A Nanobody Against a DinB Family Protein from Bacillaceae

The surface this nanobody covers on its target, a DinB family protein from Bacillaceae, is built from helices and neighboring loops. The helices present several acidic and polar side chains, while the loops add small nonpolar patches. All structures and binding outcomes here are computed rather than measured, and may be mistaken.

Target sequence: MINGGNTMSSIVLGQFNKVRGWTIQISEKLSEEMVNIQPEGFNNTIKWHLGHLVTETEYFMFELSKRPMNIPDHYNDFFAPGTKPANWIGQAPPLTELINELKDQLKRVNENPFETFHQILEKPVHGFTTMMDAASFSVLHESVHIGHIEAMERLLKISDL

Starting nanobody sequence: DVQLVESGGGVVQPGGSLRLSCVASGYTSISYPGGWYRQAPGKEREKVAHIYRGGTTYYADSAKGRFTISRDESKNTVYLQMNSLRPEDTAAYYCRAFDGSLRTFYWGQGTLVTVSS

Backbone model:
């Protein structure tokens, strides 16, 4: 079996796979119309949350480890920290594109996960010193945003019932 | 802190050309993806052109075929070559960049372009 470092990498990767699987399942039940609605009491839309997950997971899992990034460069314009739909300029990506990026990113994270997780960051970031720290936070981060997405989905579906 | 300084605006006749420059200043190792936006009086700000880290470009329909965005990474400068200018191009032009390391946007102060006969 895997030693202590590899065992922790397995746990983090397993949790990432579960949470991203959940994100994809939720997103596939939504329509373009639903994801563009900003429900009362929210500063964002479901589309923003999905794009934010693609964008920030790419940062945590690939940019910090100096692995090749493979999402559209303009995603930061729409989805980086501090952005919100009310301030968007131009056309945000459609839901179908975001779902494809979520799936592609899941595949790419799984392609060499243990090598990624053992890297030490060139600089501490957000109090992290290793890629294991960043990857673990990415799982936590995604879980928080799924909670927002589910709450928004419920609100929008209640109005349809 | 990074600062963006636009230059090259001015008054030009219809059909004329202008070249806008956006220079990033400050100590930073980042490449600047460069976006040009404009805002005419009484109108909303609109994206005009953008050049991304990978070299891919974007142009608004109103700019396609007339404007060309380019970048000189050695000078931390993004250019917007504007040809065949029309009165409708009159606006304040703004540069925007994203610092991927700080995950922060920067805006310039703007440069005025006036196209009038």
């Amino acid at each position: 079996m895997i030693n202590g470092g590899n065992t922790m990498s397995s746990i983090v990767l397993g949790q990432f796979n579960k949470v991203r699987g959940w994100t994809i399942q939720i997103s596939e039940k939504l329509s373009e119309e639903m994801v563009n609605i900003q429900p009362e009491g929210f500063n964002n839309t479901i589309k923003w949350h999905l794009g934010h997950l693609v964008t920030e997971t790419e940062y945590f899992m690939f940019e910090l480890s100096k692995r090749p990034m493979n999402i559209p460069d303009h995603y930061n314009d729409f989805f980086a920290p501090g952005t919100k739909p009310a301030n968007w300029i131009g056309q945000a990506p459609p839901l179908t594109e975001l779902i494809n990026e979520l799936k592609d990113q899941l595949k790419r994270v799984n392609e060499n996960p243990f090598e990624t997780f053992h890297q030490i960051l060139e600089k501490p970031v957000h109090g992290f010193t290793t890629m294991m720290d960043a990857a673990s936070f990415s799982v936590l981060h995604e879980s928080v945003h799924i909670g927002h997405i589910e709450a928004m989905e419920r609100l929008l579906k209640i109005s349809d019932l | 802190d990074v600062q963006l300084v636009e230059s090259g605006g001015g008054v030009v006749q219809p059909g004329g050309s202008l070249r806008l420059s956006c220079v990033a200043s400050g100590y930073t190792s980042i490449s600047y993806p460069g976006g040009w936006y404009r805002q005419a009086p009484g109108k909303e700000r609109e994206k005009v052109a953008h050049i991304y880290r990978g070299g891919t470009t974007y142009y608004a329909d109103s700019a396609k075929g007339r404007f060309t965005i380019s970048r000189d990474e050695s000078k931390n400068t993004v250019y917007l070559q504007m040809n065949s200018l029309r009165p409708e191009d009159t606006a304040a032009y703004y540069c925007r960049a994203f610092d991927g390391s700080l995950r922060t946007f920067y805006w310039g102060q703007g440069t005025l372009v006036t196209v009038s006969s």

Residues are numbered sequentially along each chain, not by an antibody scheme. In the starting model, the binder's Arg53 pairs with the target's Glu63, Lys47 and Arg96 with Asp77, and Arg103 with Glu56. Among the binder's aromatic residues, Tyr37 rests against the target's Ile89, Tyr52 against Asp73 and His74, Phe98 against Asn76 and Ala80, and Phe105 against Thr83. Each mutant is made from, and compared with, the working design, meaning the best design up to that point.

1. Y52G/R103S in the binder likely gives a poorer binder than the starting design. Tyr52, in CDR2, covers the target's Asp73 and His74. Arg103, in CDR3, forms a salt bridge with the target's Glu56, lies against Tyr59 and Pro81, and hydrogen-bonds to Asn76. Glycine and serine offer little of that surface and no charge. The mutant cannot be placed reliably on the target, so its contacts are unknown, and the loss cannot be divided between the edits.

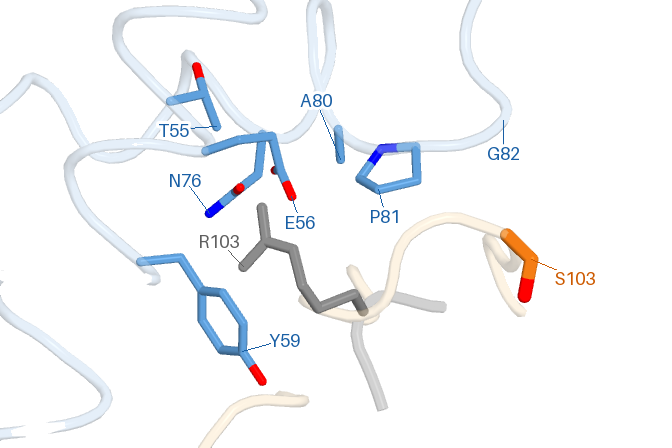
R103S laid onto the earlier design's pose near the target's Glu56, Tyr59, Asn76 and Pro81, with the old side chain gray, the new one orange and target residues blue. In every panel, a dashed line is a polar contact in that particular model; the text goes by what most predictions agree on, which may be fewer bonds.

2. As far as binding the target goes, R103Q is predicted to be detrimental. Again no trustworthy pose emerges, this time from a single edit. Glutamine can still donate hydrogen bonds, but it is shorter than arginine and neutral. The position probably needs the reach and positive charge that engage the target's Glu56. The starting design remains the working design.

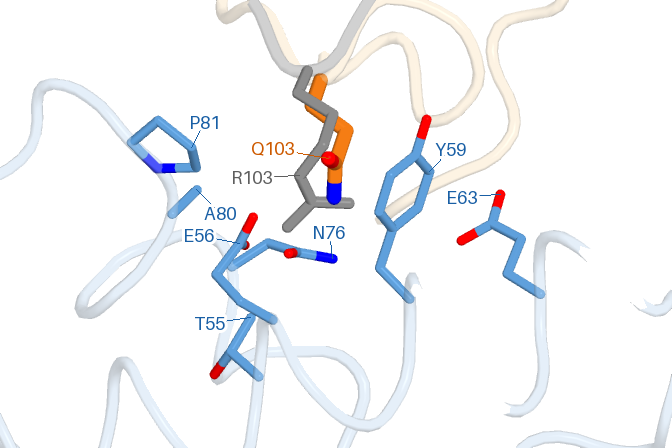
R103Q laid onto the earlier design's pose, with the target's Glu56, Tyr59, Glu63 and Asn76.

3. Judged against the working design, the P33E mutant's predicted hold on the target is much firmer. Pro33, in CDR1, has no lasting contact, and the glutamate only grazes the target's Asp73 and Asn76. Elsewhere, the binder's Thr56 gains a hydrogen bond to Asp73. These modest contacts hardly explain so large a gain, particularly from an acid placed near an acidic surface. Removing proline's backbone constraint may let the loop settle differently. P33E enters the working design.

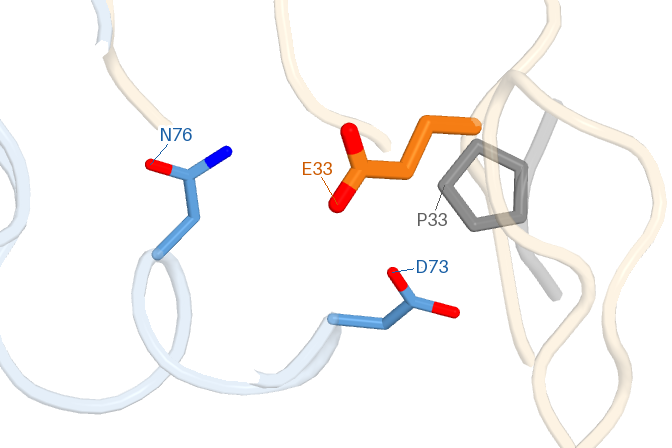
P33E beside the target's Asp73 and Asn76.

4. T56S/S101E appears inconsequential for predicted binding. In CDR2, serine keeps the hydrogen bond that Thr56 makes to the target's Asp73, as both carry a hydroxyl. In CDR3, Ser101 merely brushes the target's His126, whereas Glu101 forms a salt bridge with Lys123. The new ion pair brings no evident net gain, perhaps because both charges are already well served by water, or because the edits offset each other. Neither is adopted from this mutant.

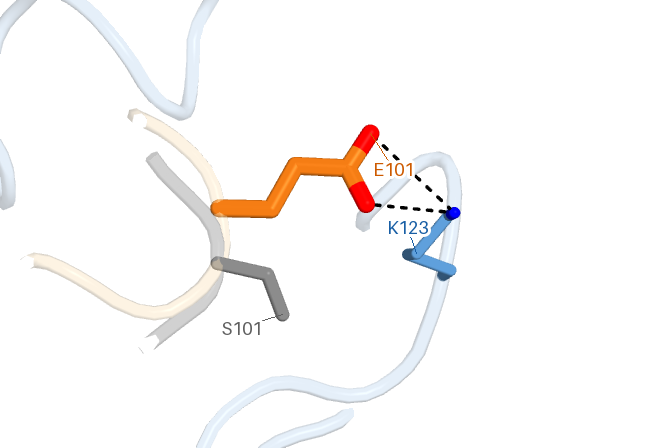
S101E with the target's Lys123.

5. Binding after F98Y/T104Y is predicted to be much weaker. In CDR3, Tyr98 meets the target's Asn76 and Ala80 just as phenylalanine does, and Tyr104 leans on Pro81, which threonine only skims. However, the binder's Arg103 loses its hydrogen bond to Asn76. The added hydroxyl at 98 or the bulky ring at 104 may disturb the loop around that arginine, though this mutant cannot say which. Both edits are dropped.

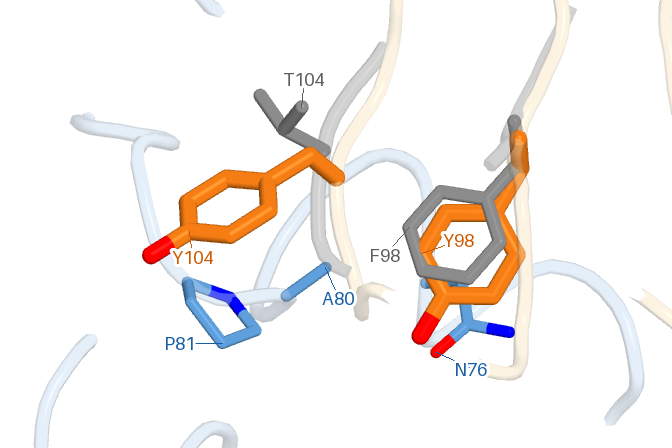
F98Y/T104Y with the target's Asn76, Ala80 and Pro81.

6. The S31I/S101E mutant is predicted to be affinity-enhancing. Position 31, in CDR1, makes no persistent contact as either serine or isoleucine, but its neighbor Tyr32 now lies against the target's Glu63 and hydrogen-bonds to it. Glu101 again trades a light touch on the target's His126 for a salt bridge to Lys123. Since that bridge also forms in mutant 4 without net benefit, a repositioned CDR1 is a plausible explanation, although neither edit is tested alone. Both join the working design.

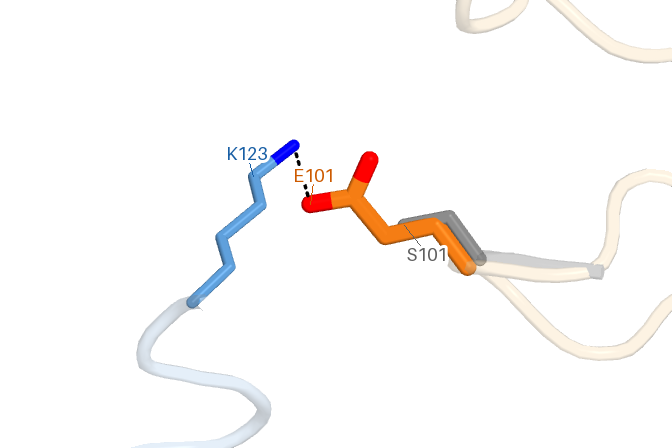
S101E and the target's Lys123.

7. I30G/Y52A likely makes a poorer binder than the working design. Position 30, in CDR1, has no regular contact before or after. Ala52 still meets the target's Asp73 but cannot reach His74 as the tyrosine does, and the binder's Tyr32 loses both its packing and its hydrogen bond with Glu63. The binder's Tyr37 gains a hydrogen bond to the target's Asp77, and Glu33 no longer sits close to that like charge, but these changes apparently do not compensate. The pair is set aside.

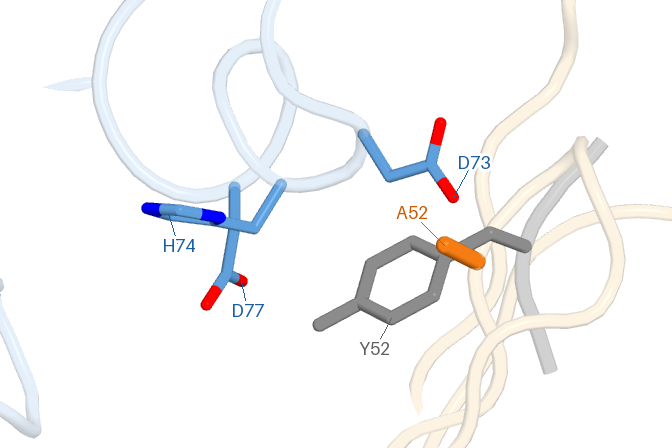
Y52A with the target's Asp73, His74 and Asp77.

8. For binding to the target, Y52A/T104V is expected to be strongly detrimental. Ala52 again keeps only the target's Asp73, and Val104 loses threonine's faint contact with Pro81. The binder makes new contacts, with Glu33 against Asn76, Lys47 against Ile89 and Tyr58 against His74, and Glu33 leaves Asp77. Yet its Tyr32 once more parts from the target's Glu63. Scattered contacts seem a poor substitute for those of the two tyrosines, and the working design stands.

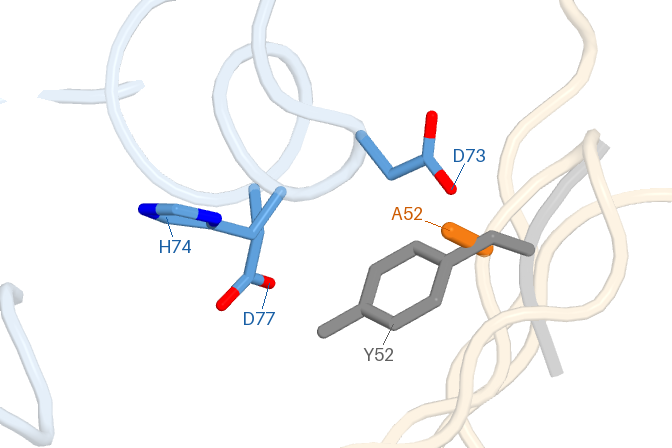
Y52A near the target's Asp73, His74 and Asp77.

9. Against the working design, the Y52A mutant's modelled hold is much looser. Here the edit is isolated. Beyond giving up the target's His74, the binder loses the packing of Tyr32 against Glu63 and the salt bridge from Glu101 to Lys123, and separating Glu33 from the target's Asp77 does not rescue it. Tyrosine offers a broad face that a methyl group cannot replace, and the losses in other loops suggest that it also steadies the whole binder. Tyr52 stays.

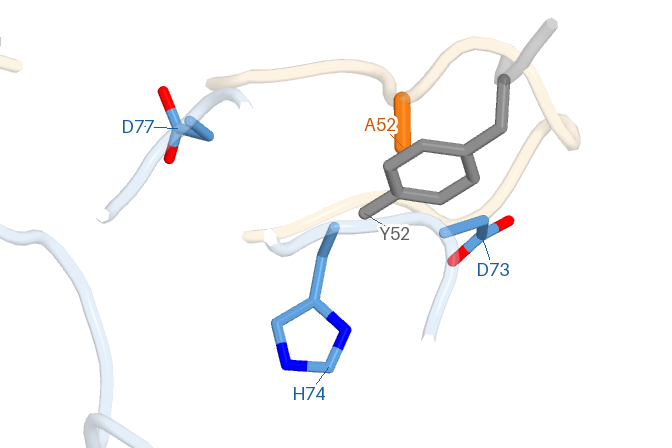
Y52A shown with the target's Asp73, His74 and Asp77.

10. Y52A/F98L appears highly detrimental to predicted binding. Ala52 lacks the contact with the target's His74, and Leu98 keeps Asn76 but loses Ala80. The binder shifts on the target, its Tyr32 leaving Glu63 and its Glu33 leaving Asp77. Because Y52A alone causes a large predicted loss, this mutant says little about leucine at 98. Neither edit is kept.

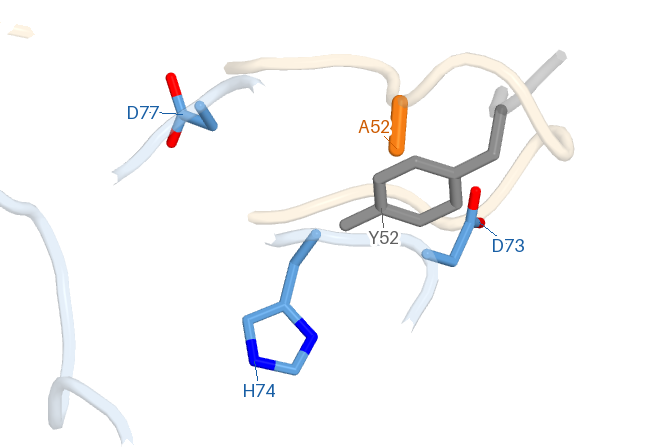
Y52A alongside the target's Asp73, His74 and Asp77.

11. Binding after I30G/T104V is computed to be stronger. Gly30, like the isoleucine, makes no sustained contact, and Val104 skims the target's Pro81 as threonine does, so the contacts do not explain the gain. Glycine may give CDR1 more backbone freedom, and valine keeps threonine's branched shape without its hydroxyl, but neither can be credited separately. Each has appeared in an unfavorable mutant alongside Y52A, which shows how one damaging edit can obscure its partner. Both enter the working design.

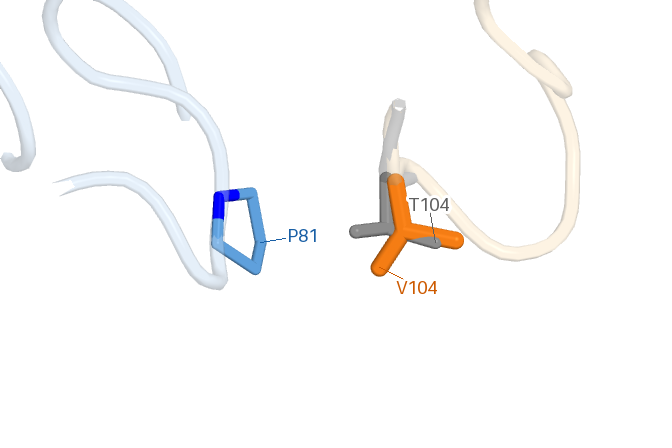
T104V beside the target's Pro81.

12. Made on the new working design, the Y52A/F98L mutant is predicted to be strongly affinity-lowering. As before, Ala52 loses the target's His74, Leu98 loses Ala80, and the binder's Tyr32 comes away from Glu63. The binder's Lys47 gains contact with Ile89 and its Glu33 moves away from Asp77, to little apparent effect. The newly adopted edits do not make this pair tolerable, and it is discarded.

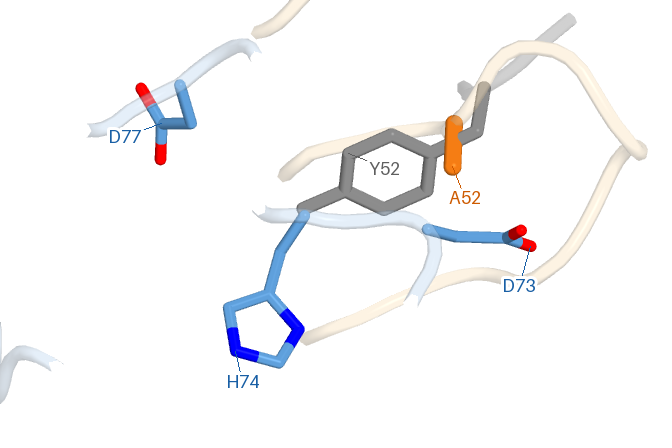
Y52A next to the target's Asp73, His74 and Asp77.

13. F105L likely yields a poorer binder than the working design. By this stage Phe105, in CDR3, rests against the target's Asn76 and Asp77, whereas leucine only grazes these residues, Ala80 and Thr83. The binder's Arg96 loses its salt bridge to Asp77, and Tyr32 its packing against Glu63. Arg103 gains a salt bridge to the target's Glu63 but no longer lies along Glu56. The flat ring probably both covers the surface and supports the nearby arginines, so Phe105 is retained.

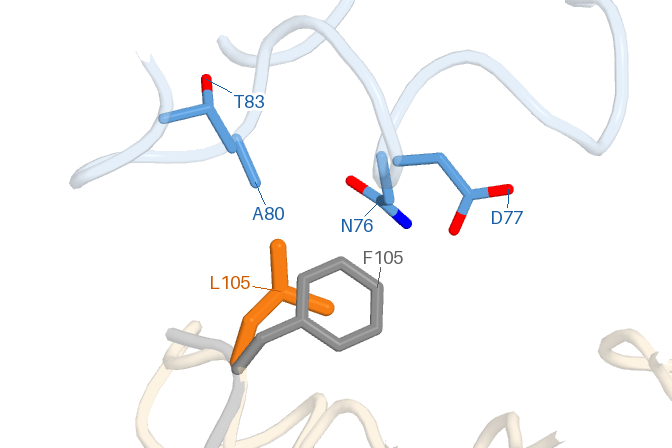
F105L with the target's Asn76, Asp77, Ala80 and Thr83.

14. As far as predicted binding goes, G34A is neutral. Neither glycine nor alanine at this CDR1 position keeps contact with the target. The binder's Thr56 loses its hydrogen bond to the target's Asp73 at no evident cost, suggesting that this bond is dispensable here and is unlikely to be the whole explanation for mutant 3. The working design keeps Gly34.

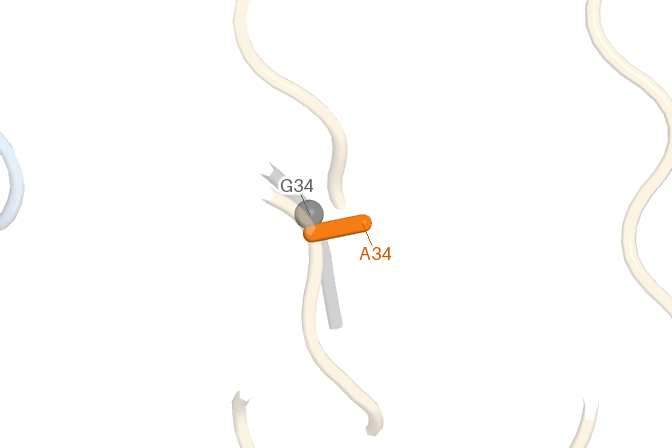
G34A, with no target residue close enough to be drawn.

15. Judged against the working design, the G34A/F98L mutant's predicted hold is neither firmer nor looser. Ala34 again makes no stable contact, and the bond from the binder's Thr56 to Asp73 is again absent. Leu98 keeps the target's Asn76 and releases Ala80, which the binder's Phe105 now covers. Since G34A alone is neutral, leucine seems tolerated, perhaps because the nearby ring fills in. This points to Y52A as the main liability in mutants 10 and 12. The working design is unchanged.

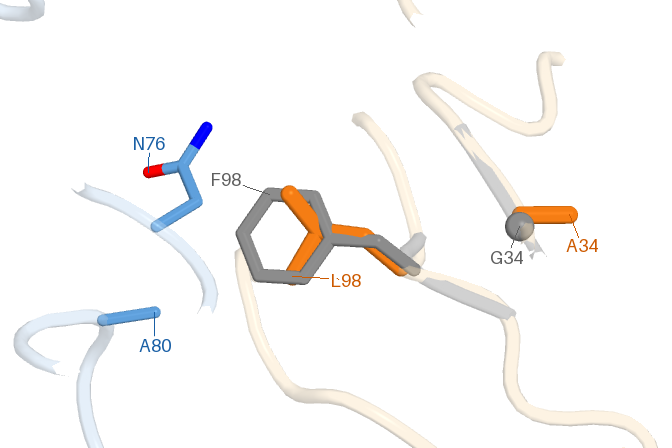
G34A/F98L with the target's Asn76 and Ala80.

16. F98Q/F105Y appears severely detrimental to predicted binding. Gln98 makes only glancing contact with the target's Asn76 and Ala80, and Tyr105 lies against those residues rather than Asn76 and Asp77. The binder's Glu33 gains contact with Asn76, but Arg103 loses its hydrogen bond there and its packing against the target's Glu56. Both edits add polarity to a nonpolar part of CDR3, which may unsettle the arginine, though their shares cannot be separated. Neither is adopted.

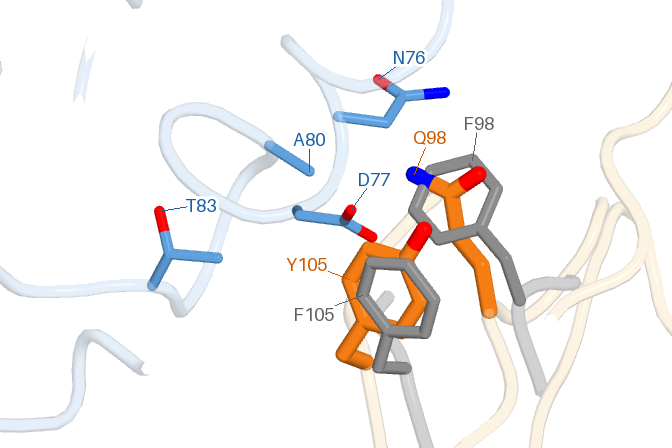
F98Q/F105Y with the target's Asn76, Asp77, Ala80 and Thr83.

The best design overall is mutant 11, which carries I30G/S31I/P33E/S101E/T104V and is predicted to bind far better than the starting nanobody, with a confidently modelled interface.

Final sequence: DVQLVESGGGVVQPGGSLRLSCVASGYTSGIYEGGWYRQAPGKEREKVAHIYRGGTTYYADSAKGRFTISRDESKNTVYLQMNSLRPEDTAAYYCRAFDGELRVFYWGQGTLVTVSS

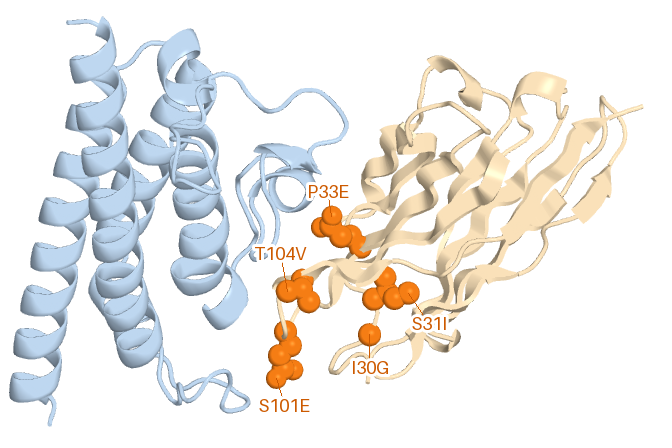
The whole final complex, with the target pale blue, the binder pale orange and side chains that differ from the start as orange spheres.

The predictions favor a binder that meets this target's acids with positive charge and covers the surface between them with aromatic rings. Arg103 reaches the target's Glu56 while engaging Tyr59, Asn76 and Pro81. The binder's Arg53 pairs with Glu63, and Lys47 and Arg96 with Asp77, while Tyr37 and Arg45 cover Ile89, though none of these five is tested by an edit. Position 52 favors tyrosine over the target's Asp73 and His74, and position 105 favors phenylalanine over Asn76 and Asp77. Position 98 accepts phenylalanine or leucine.

In CDR1, the models favor glutamate over proline at 33, where it finally hydrogen-bonds to the target's Asn76 despite the like charge of nearby Asp77. Gly30, Ile31, Glu101 and Val104 are supported only as members of pairs. The binder's Tyr32 holds the target's Glu63, while Glu101 ends with a backbone hydrogen bond to His126 in place of its salt bridge to Lys123.

The predictions argue against shrinking the binder's Tyr52 or Phe105 and against replacing Arg103 with a shorter, neutral residue. They also disfavor the paired edits that put a polar group at 98 and tyrosine at 104 or 105, both of which cost Arg103 its hydrogen bond to the target's Asn76.